The target is the circadian clock protein KaiB.

Target sequence: MTSDAAVPIPDPGRYKLCLFVTGSTPRSARAIENMQKICDENLHGRYDLEIIDVYENPEATRDLQIIATPTLVKILPEPLRRIIGDLSDKERVLAGLNLAPVGAAHNRSK

Starting binder: STYEKLKKIAEKAEDKETAAEILEEWLELLKNGYDEDDFLFEPLGINEEDKKEFKKLLKEYKKEIQ

Computed backbone of the complex, before any changes:
Amino acid sequence: MTSDAAVPIPDPGRYKLCLFVTGSTPRSARAIENMQKICDENLHGRYDLEIIDVYENPEATRDLQIIATPTLVKILPEPLRRIIGDLSDKERVLAGLNLAPVGAAHNRSK
Amino acid sequence: STYEKLKKIAEKAEDKETAAEILEEWLELLKNGYDEDDFLFEPLGINEEDKKEFKKLLKEYKKEIQ
């Protein structure tokens, strides 16, 4: 399996993020702005953020069990993580999505 | 209590374990400035009459915890 093709080493690579919203409400607009800022400040261009309106994509909404909007879902890297809210608290978002490569926060007490 | 009434309605859901989990997440959101208008009720799996009562109780719960 180890060919001479460039085998990517495991790395944080790119984050795949989906932000589920309802229409263009003020809370959804704030969530979009907040998440864009968080990504720019912490992921340095290594992310794909998709904005999904729950009524325009009911299959994705159902498959990920979205129960409120706005909701942010980190698809990659694993594990899948969800945060519901307008994402105004950057520290909570980063901790809840396990986005920072800080072992202390999520690898401590098991 | 308002919480107990919410739990009783959630227990009517076809998947009451999932409904209970959804309820707990919604109650935490209410503590953080959200309201029932932000919630997607389809996953709860209850009928329309119970959905109306559930929304009313969520409003009451929000007032109690403010």

All structures and binding effects here are computed predictions, not measurements.

What happens when the binder takes Y to E at position 34 and P to K at position 43? Predicted affinity is about unchanged, and the starting binder remains the incumbent. In the binder's loop, Y34 rests against KaiB's R27 and G85 and hydrogen-bonds to the D86 backbone. E34 trades these for a salt bridge with KaiB's R92, which may compensate. Position 43 only grazes the target either way.

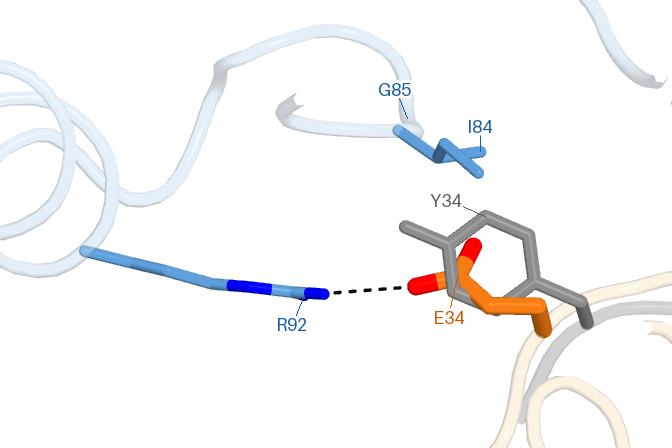
Y to E at position 34 near KaiB's I84, G85 and R92, with the old binder overlaid on the new pose (old side chain gray, new orange, target residues blue). Each close-up shows one of several predicted models, with close polar atoms joined by dashes; a bond that most other predictions lack is treated as absent in the text.

How does the loop take D to E at position 38? The modelled interaction gets stronger, and this mutant becomes the incumbent. Both acids lie against KaiB's R27, form a salt bridge with it and share a backbone hydrogen bond with its T69. The contacts don't explain the gain, though glutamate's extra methylene may let it meet the arginine more comfortably.

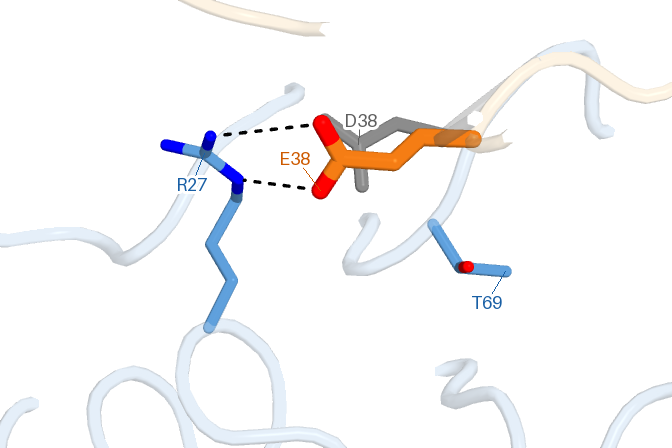
D to E at position 38, beside KaiB's R27 and T69.

What about F to H at position 39 with E to N at position 42? Predicted affinity is much lower, with no reliable binding pose. The binder's F39 had brushed KaiB's I67 and A68, while E42 formed a salt bridge with the target's R62. Either the more polar ring or the lost charge could be responsible.

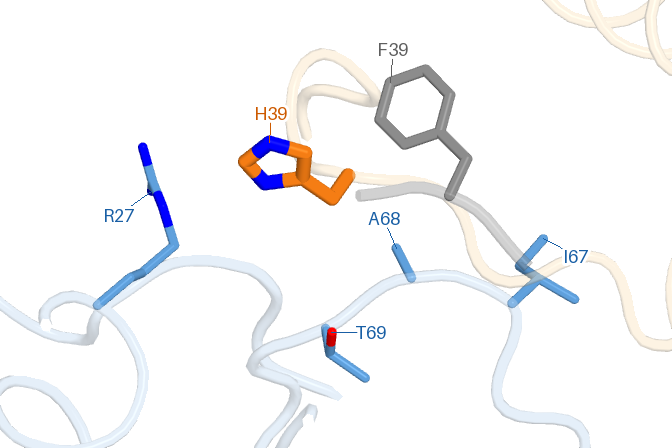
F to H at position 39, with KaiB's R27, I67, A68 and T69.

Does E to K at position 25, paired with L to M at position 40, make a difference? Predicted affinity is higher, and both substitutions are kept. Position 25, in the binder's second helix, touches KaiB's I67 and I84 with either charge. In the loop, flexible M40 retains leucine's contacts with the target's V54, I66 and I67, including the backbone bond to I67, and adds T69. The binder's W26 stops leaning on I67. Neither substitution can be credited alone.

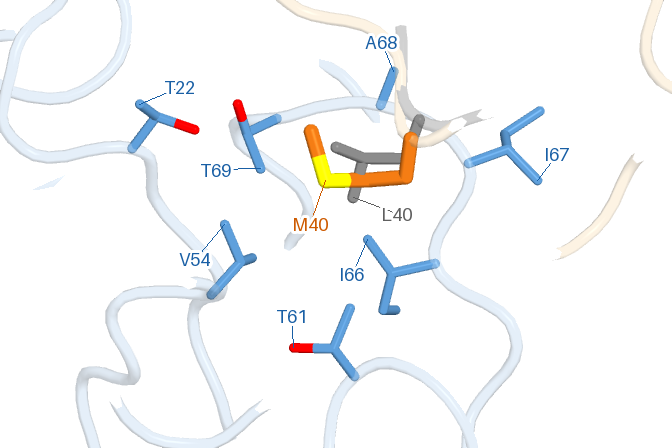
L to M at position 40, among KaiB's V54, I66, I67 and T69.

What does Y to E at position 34 do by itself? The modelled interaction gets much weaker. E34 again pairs with KaiB's R92, giving up the ring's contacts with R27 and I84. The binder shifts: its G33 and E38 lose their bonds to R27, and its K25 leaves I84. In this incumbent, the new salt bridge seems a poor trade for the hold on R27.

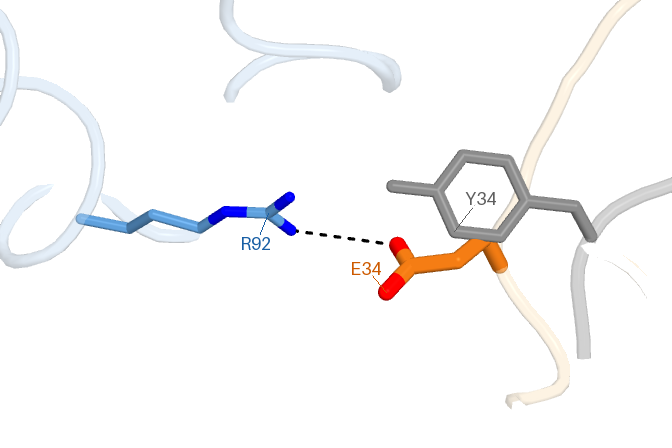
Y to E at position 34 and KaiB's R92, with the old binder overlaid on the new pose.

How does the second helix respond to I to K at position 22 and L to F at position 29? Predicted affinity falls sharply, and no dependable pose emerges. The binder's I22 and L29 had met KaiB's I67 and I84, respectively. A charge or a bulky ring may fit this hydrophobic patch poorly, but the two effects can't be separated.

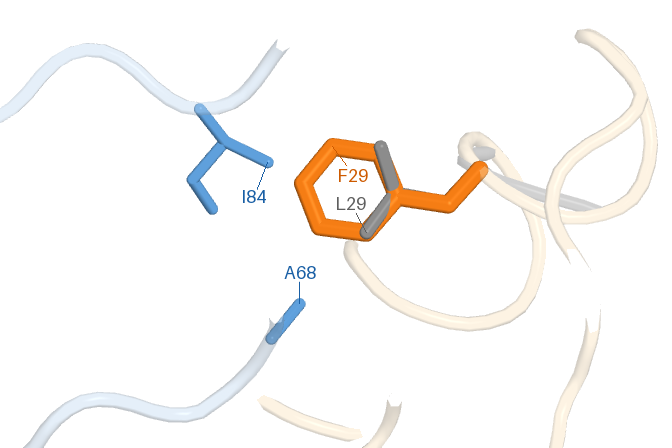
L to F at position 29 near KaiB's A68 and I84, with the mutant overlaid on the earlier pose.

What comes of reverting E to D at position 38? The modelled interaction is far weaker. D38 keeps the salt bridge to KaiB's R27 and the backbone bond to T69, but no longer nestles against R27, and the binder's K25 loses the target's I84. Length appears to matter as well as charge.

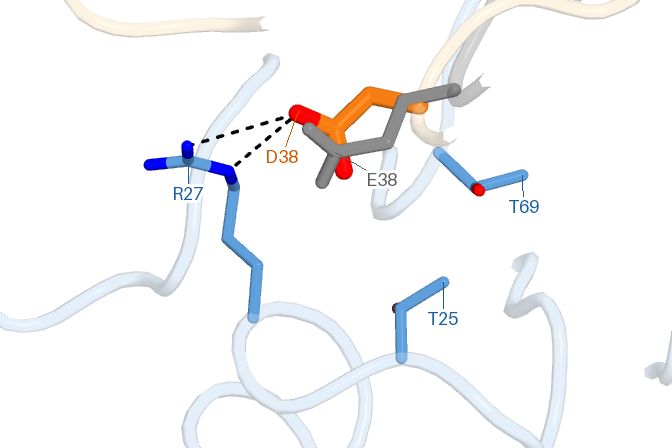
E to D at position 38, beside KaiB's T25, R27 and T69.

And Y to E at position 34 together with P to L at position 43? Predicted affinity is far lower, and the binder's placement is uncertain. This mutant removes the ring that met KaiB's R27 and I84, plus a proline that touched its I67 and may have stiffened the loop. E34 alone was already costly, so leucine's share is unclear.

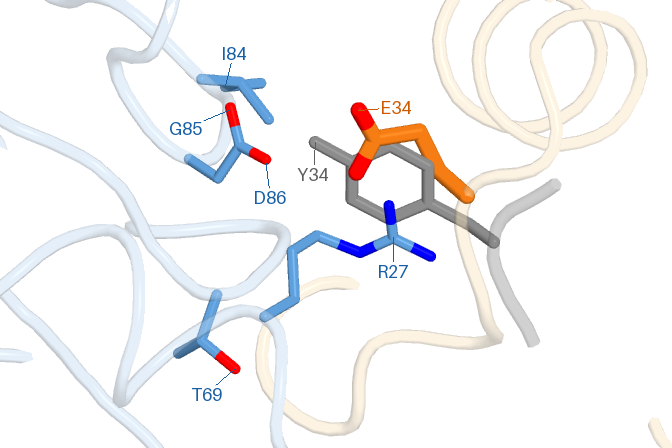
Y to E at position 34 near KaiB's R27, I84 and G85, with the mutant overlaid on the earlier pose.

What follows from L to V at position 29 and M to F at position 40? The modelled interaction weakens greatly, leaving no trustworthy pose. Valine may fall short of KaiB's I84, which leucine reached, or a rigid ring may crowd the space methionine occupied among the target's V54, I66, I67 and T69.

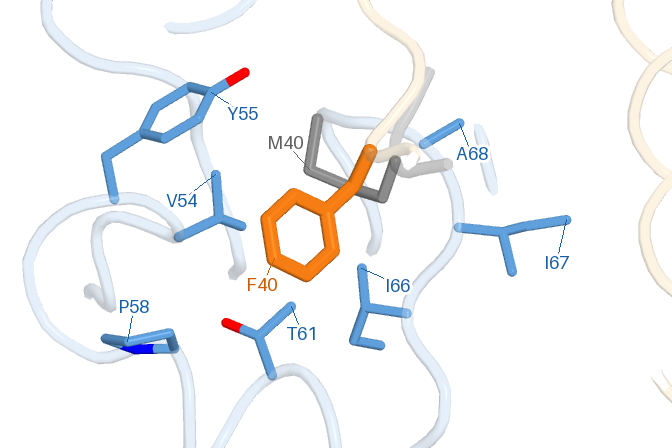
M to F at position 40, among KaiB's V54, I66 and I67.

How do M to I at position 40 and E to V at position 42 fare? Predicted affinity is lower, so the incumbent stays. Branched I40 keeps the backbone bond to KaiB's I67 but exchanges I66 for A68. V42 skims the target's R62, whereas E42 had no consistent partner in this incumbent. The binder's K25 and F39 lose KaiB's I84 and A68, respectively, suggesting a poorer overall fit.

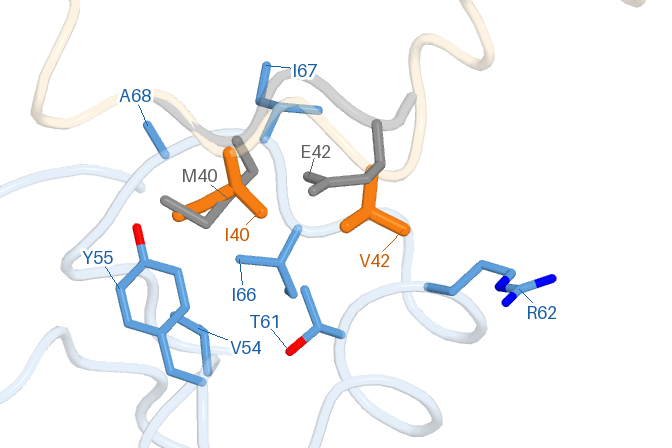
M to I at position 40 and E to V at position 42, with KaiB's V54, R62, I66, I67 and A68.

What is the effect of K to M at position 25 with E to W at position 38? Predicted affinity drops steeply, and no convincing pose is found. Tryptophan cannot replace the salt bridge to KaiB's R27, making it the likelier cause, although methionine might also disturb the helix's contacts with the target's I67 and I84.

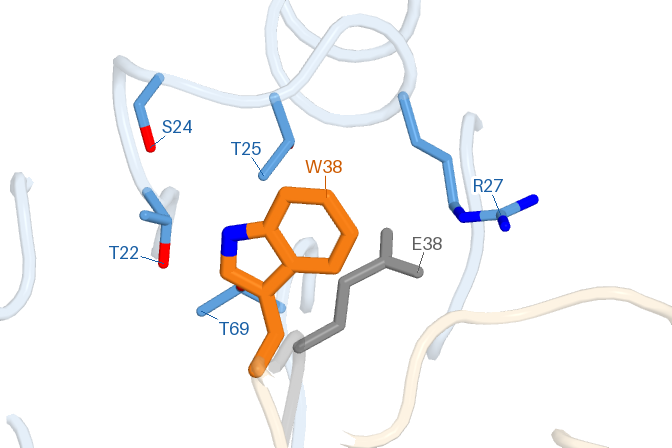
E to W at position 38 near KaiB's T25, R27 and T69, with the mutant overlaid on the earlier pose.

Where do I to T at position 22 and M to S at position 40 lead? The modelled interaction gets stronger, giving a new incumbent. The binder's T22 still touches KaiB's I67. Small, polar S40 gives up packing against the target's V54, I66 and T69, but hydrogen-bonds to the I66 backbone and keeps its hold on I67. Elsewhere, the binder's W26 regains its packing with I67, E38 adds a hydrogen bond to T69, and E42 reaches KaiB's P58. Smaller side chains may let the binder settle closer, though neither substitution is tested alone.

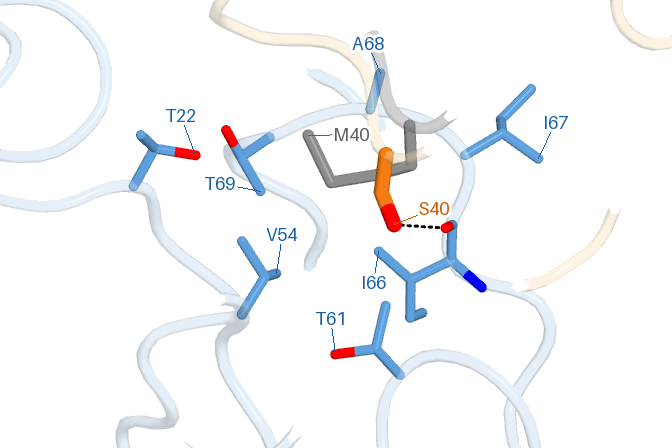
M to S at position 40, among KaiB's V54, I66, I67 and T69.

What if the charge is reversed, with E to K at position 38? Predicted affinity is much lower, and the binder has no well-defined pose. Lysine puts a positive charge where glutamate paired with KaiB's R27, probably turning attraction into repulsion.

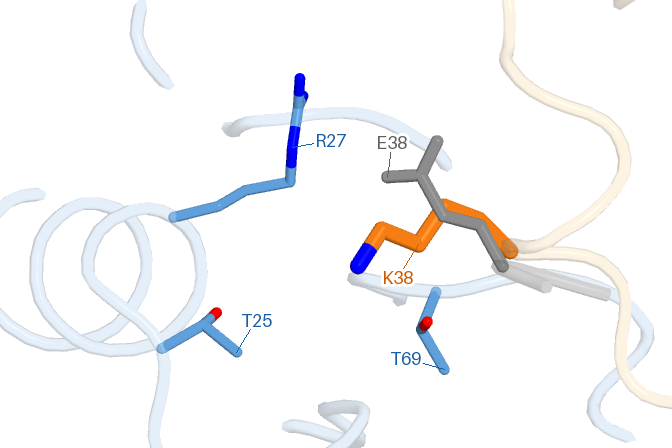
E to K at position 38, beside KaiB's T25, R27 and T69.

How about E to D at position 38 plus F to L at position 39? The modelled interaction becomes much weaker. Aspartate again keeps the salt bridge to KaiB's R27 without the close packing. L39 only brushes the target's I67 and A68, where F39 sat against A68, and the binder's L29 loses KaiB's I84. The shorter acid may account for much of this.

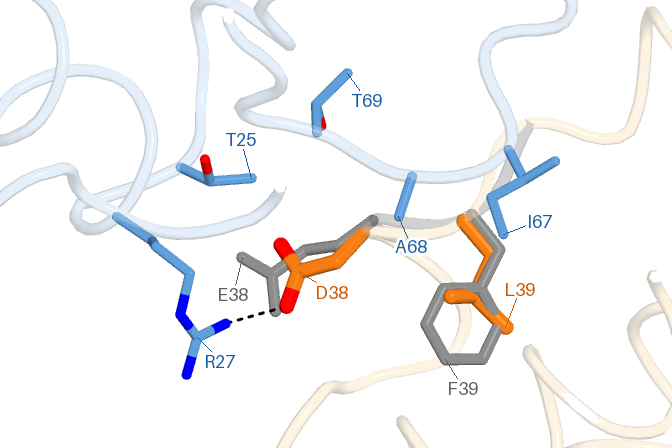
E to D at position 38 and F to L at position 39, with KaiB's R27, I67, A68 and T69.

What do L to F at position 29 and E to R at position 38 bring? Predicted affinity is far lower. F29 adds KaiB's I67 and A68 to its contact with I84, but R38 sets a positive charge beside the target's R27, which also loses the binder's G33 and Y34. Repulsion plausibly outweighs any benefit from the ring.

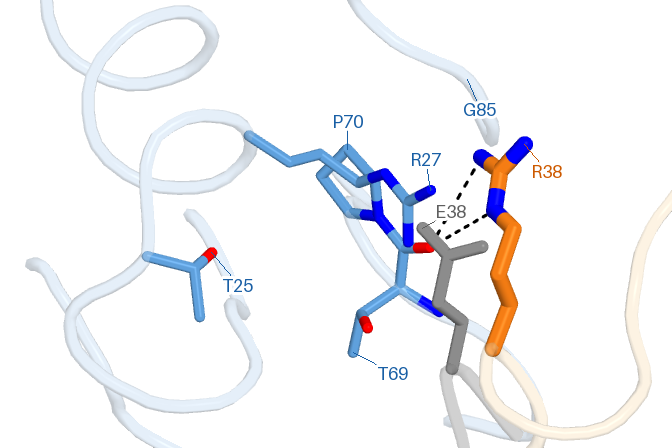
E to R at position 38, beside KaiB's R27, T69 and P70.

How does Y to W at position 34 combine with E to M at position 38? The modelled interaction weakens sharply. W34 lies against KaiB's I84 and G85 instead of R27. M38 still touches R27 and bonds to the target's T69 backbone, but forms no salt bridge. The binder's G33 and S40 lose hydrogen bonds to KaiB's R27 and I66, respectively. Length without charge seems insufficient, though tryptophan may share the blame.

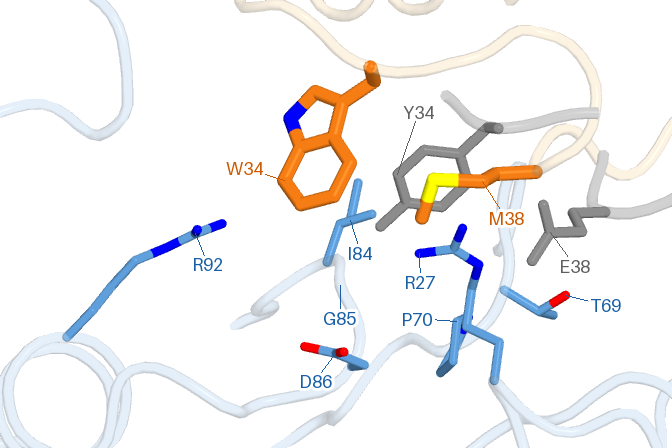
Y to W at position 34 and E to M at position 38, with KaiB's R27, T69, I84 and G85.

The best design overall carries T22, K25, E38 and S40, and its predicted affinity is much higher than the starting binder's.

Final binder: STYEKLKKIAEKAEDKETAAETLEKWLELLKNGYDEDEFSFEPLGINEEDKKEFKKLLKEYKKEIQ

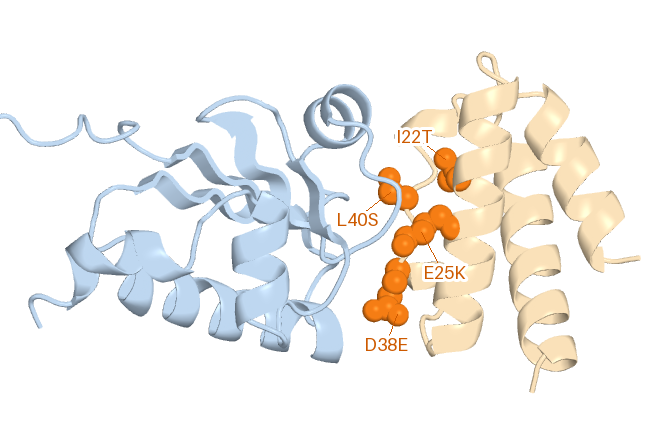
The final complex, with KaiB pale blue, the binder pale orange and side chains that differ from the start as orange spheres.

The predictions favor, above all, glutamate at binder position 38, with the charge and reach to both pair with and lie against KaiB's R27. The binder's G33 backbone and Y34 ring hold the same arginine. Every mutant that replaces E38 with a shorter, neutral or positive residue fares much worse, and glutamate at position 34 is at best neutral.

They also favor a loop whose positions 38 and 40 form backbone bonds with KaiB's T69 and I67. Serine or methionine at position 40 appears in improved designs, while phenylalanine and isoleucine appear in poorer ones, always alongside another substitution. On similarly paired evidence, F39 is best kept beside the target's A68, and an acid at position 42 near its R62.

From the second helix, the binder's T22, K25, W26 and L29 cover KaiB's hydrophobic I67 and I84, with W26 also bonding to the I67 backbone. The predictions favor keeping that cover, including leucine at position 29, where neither smaller nor bulkier replacements appear in an improved design.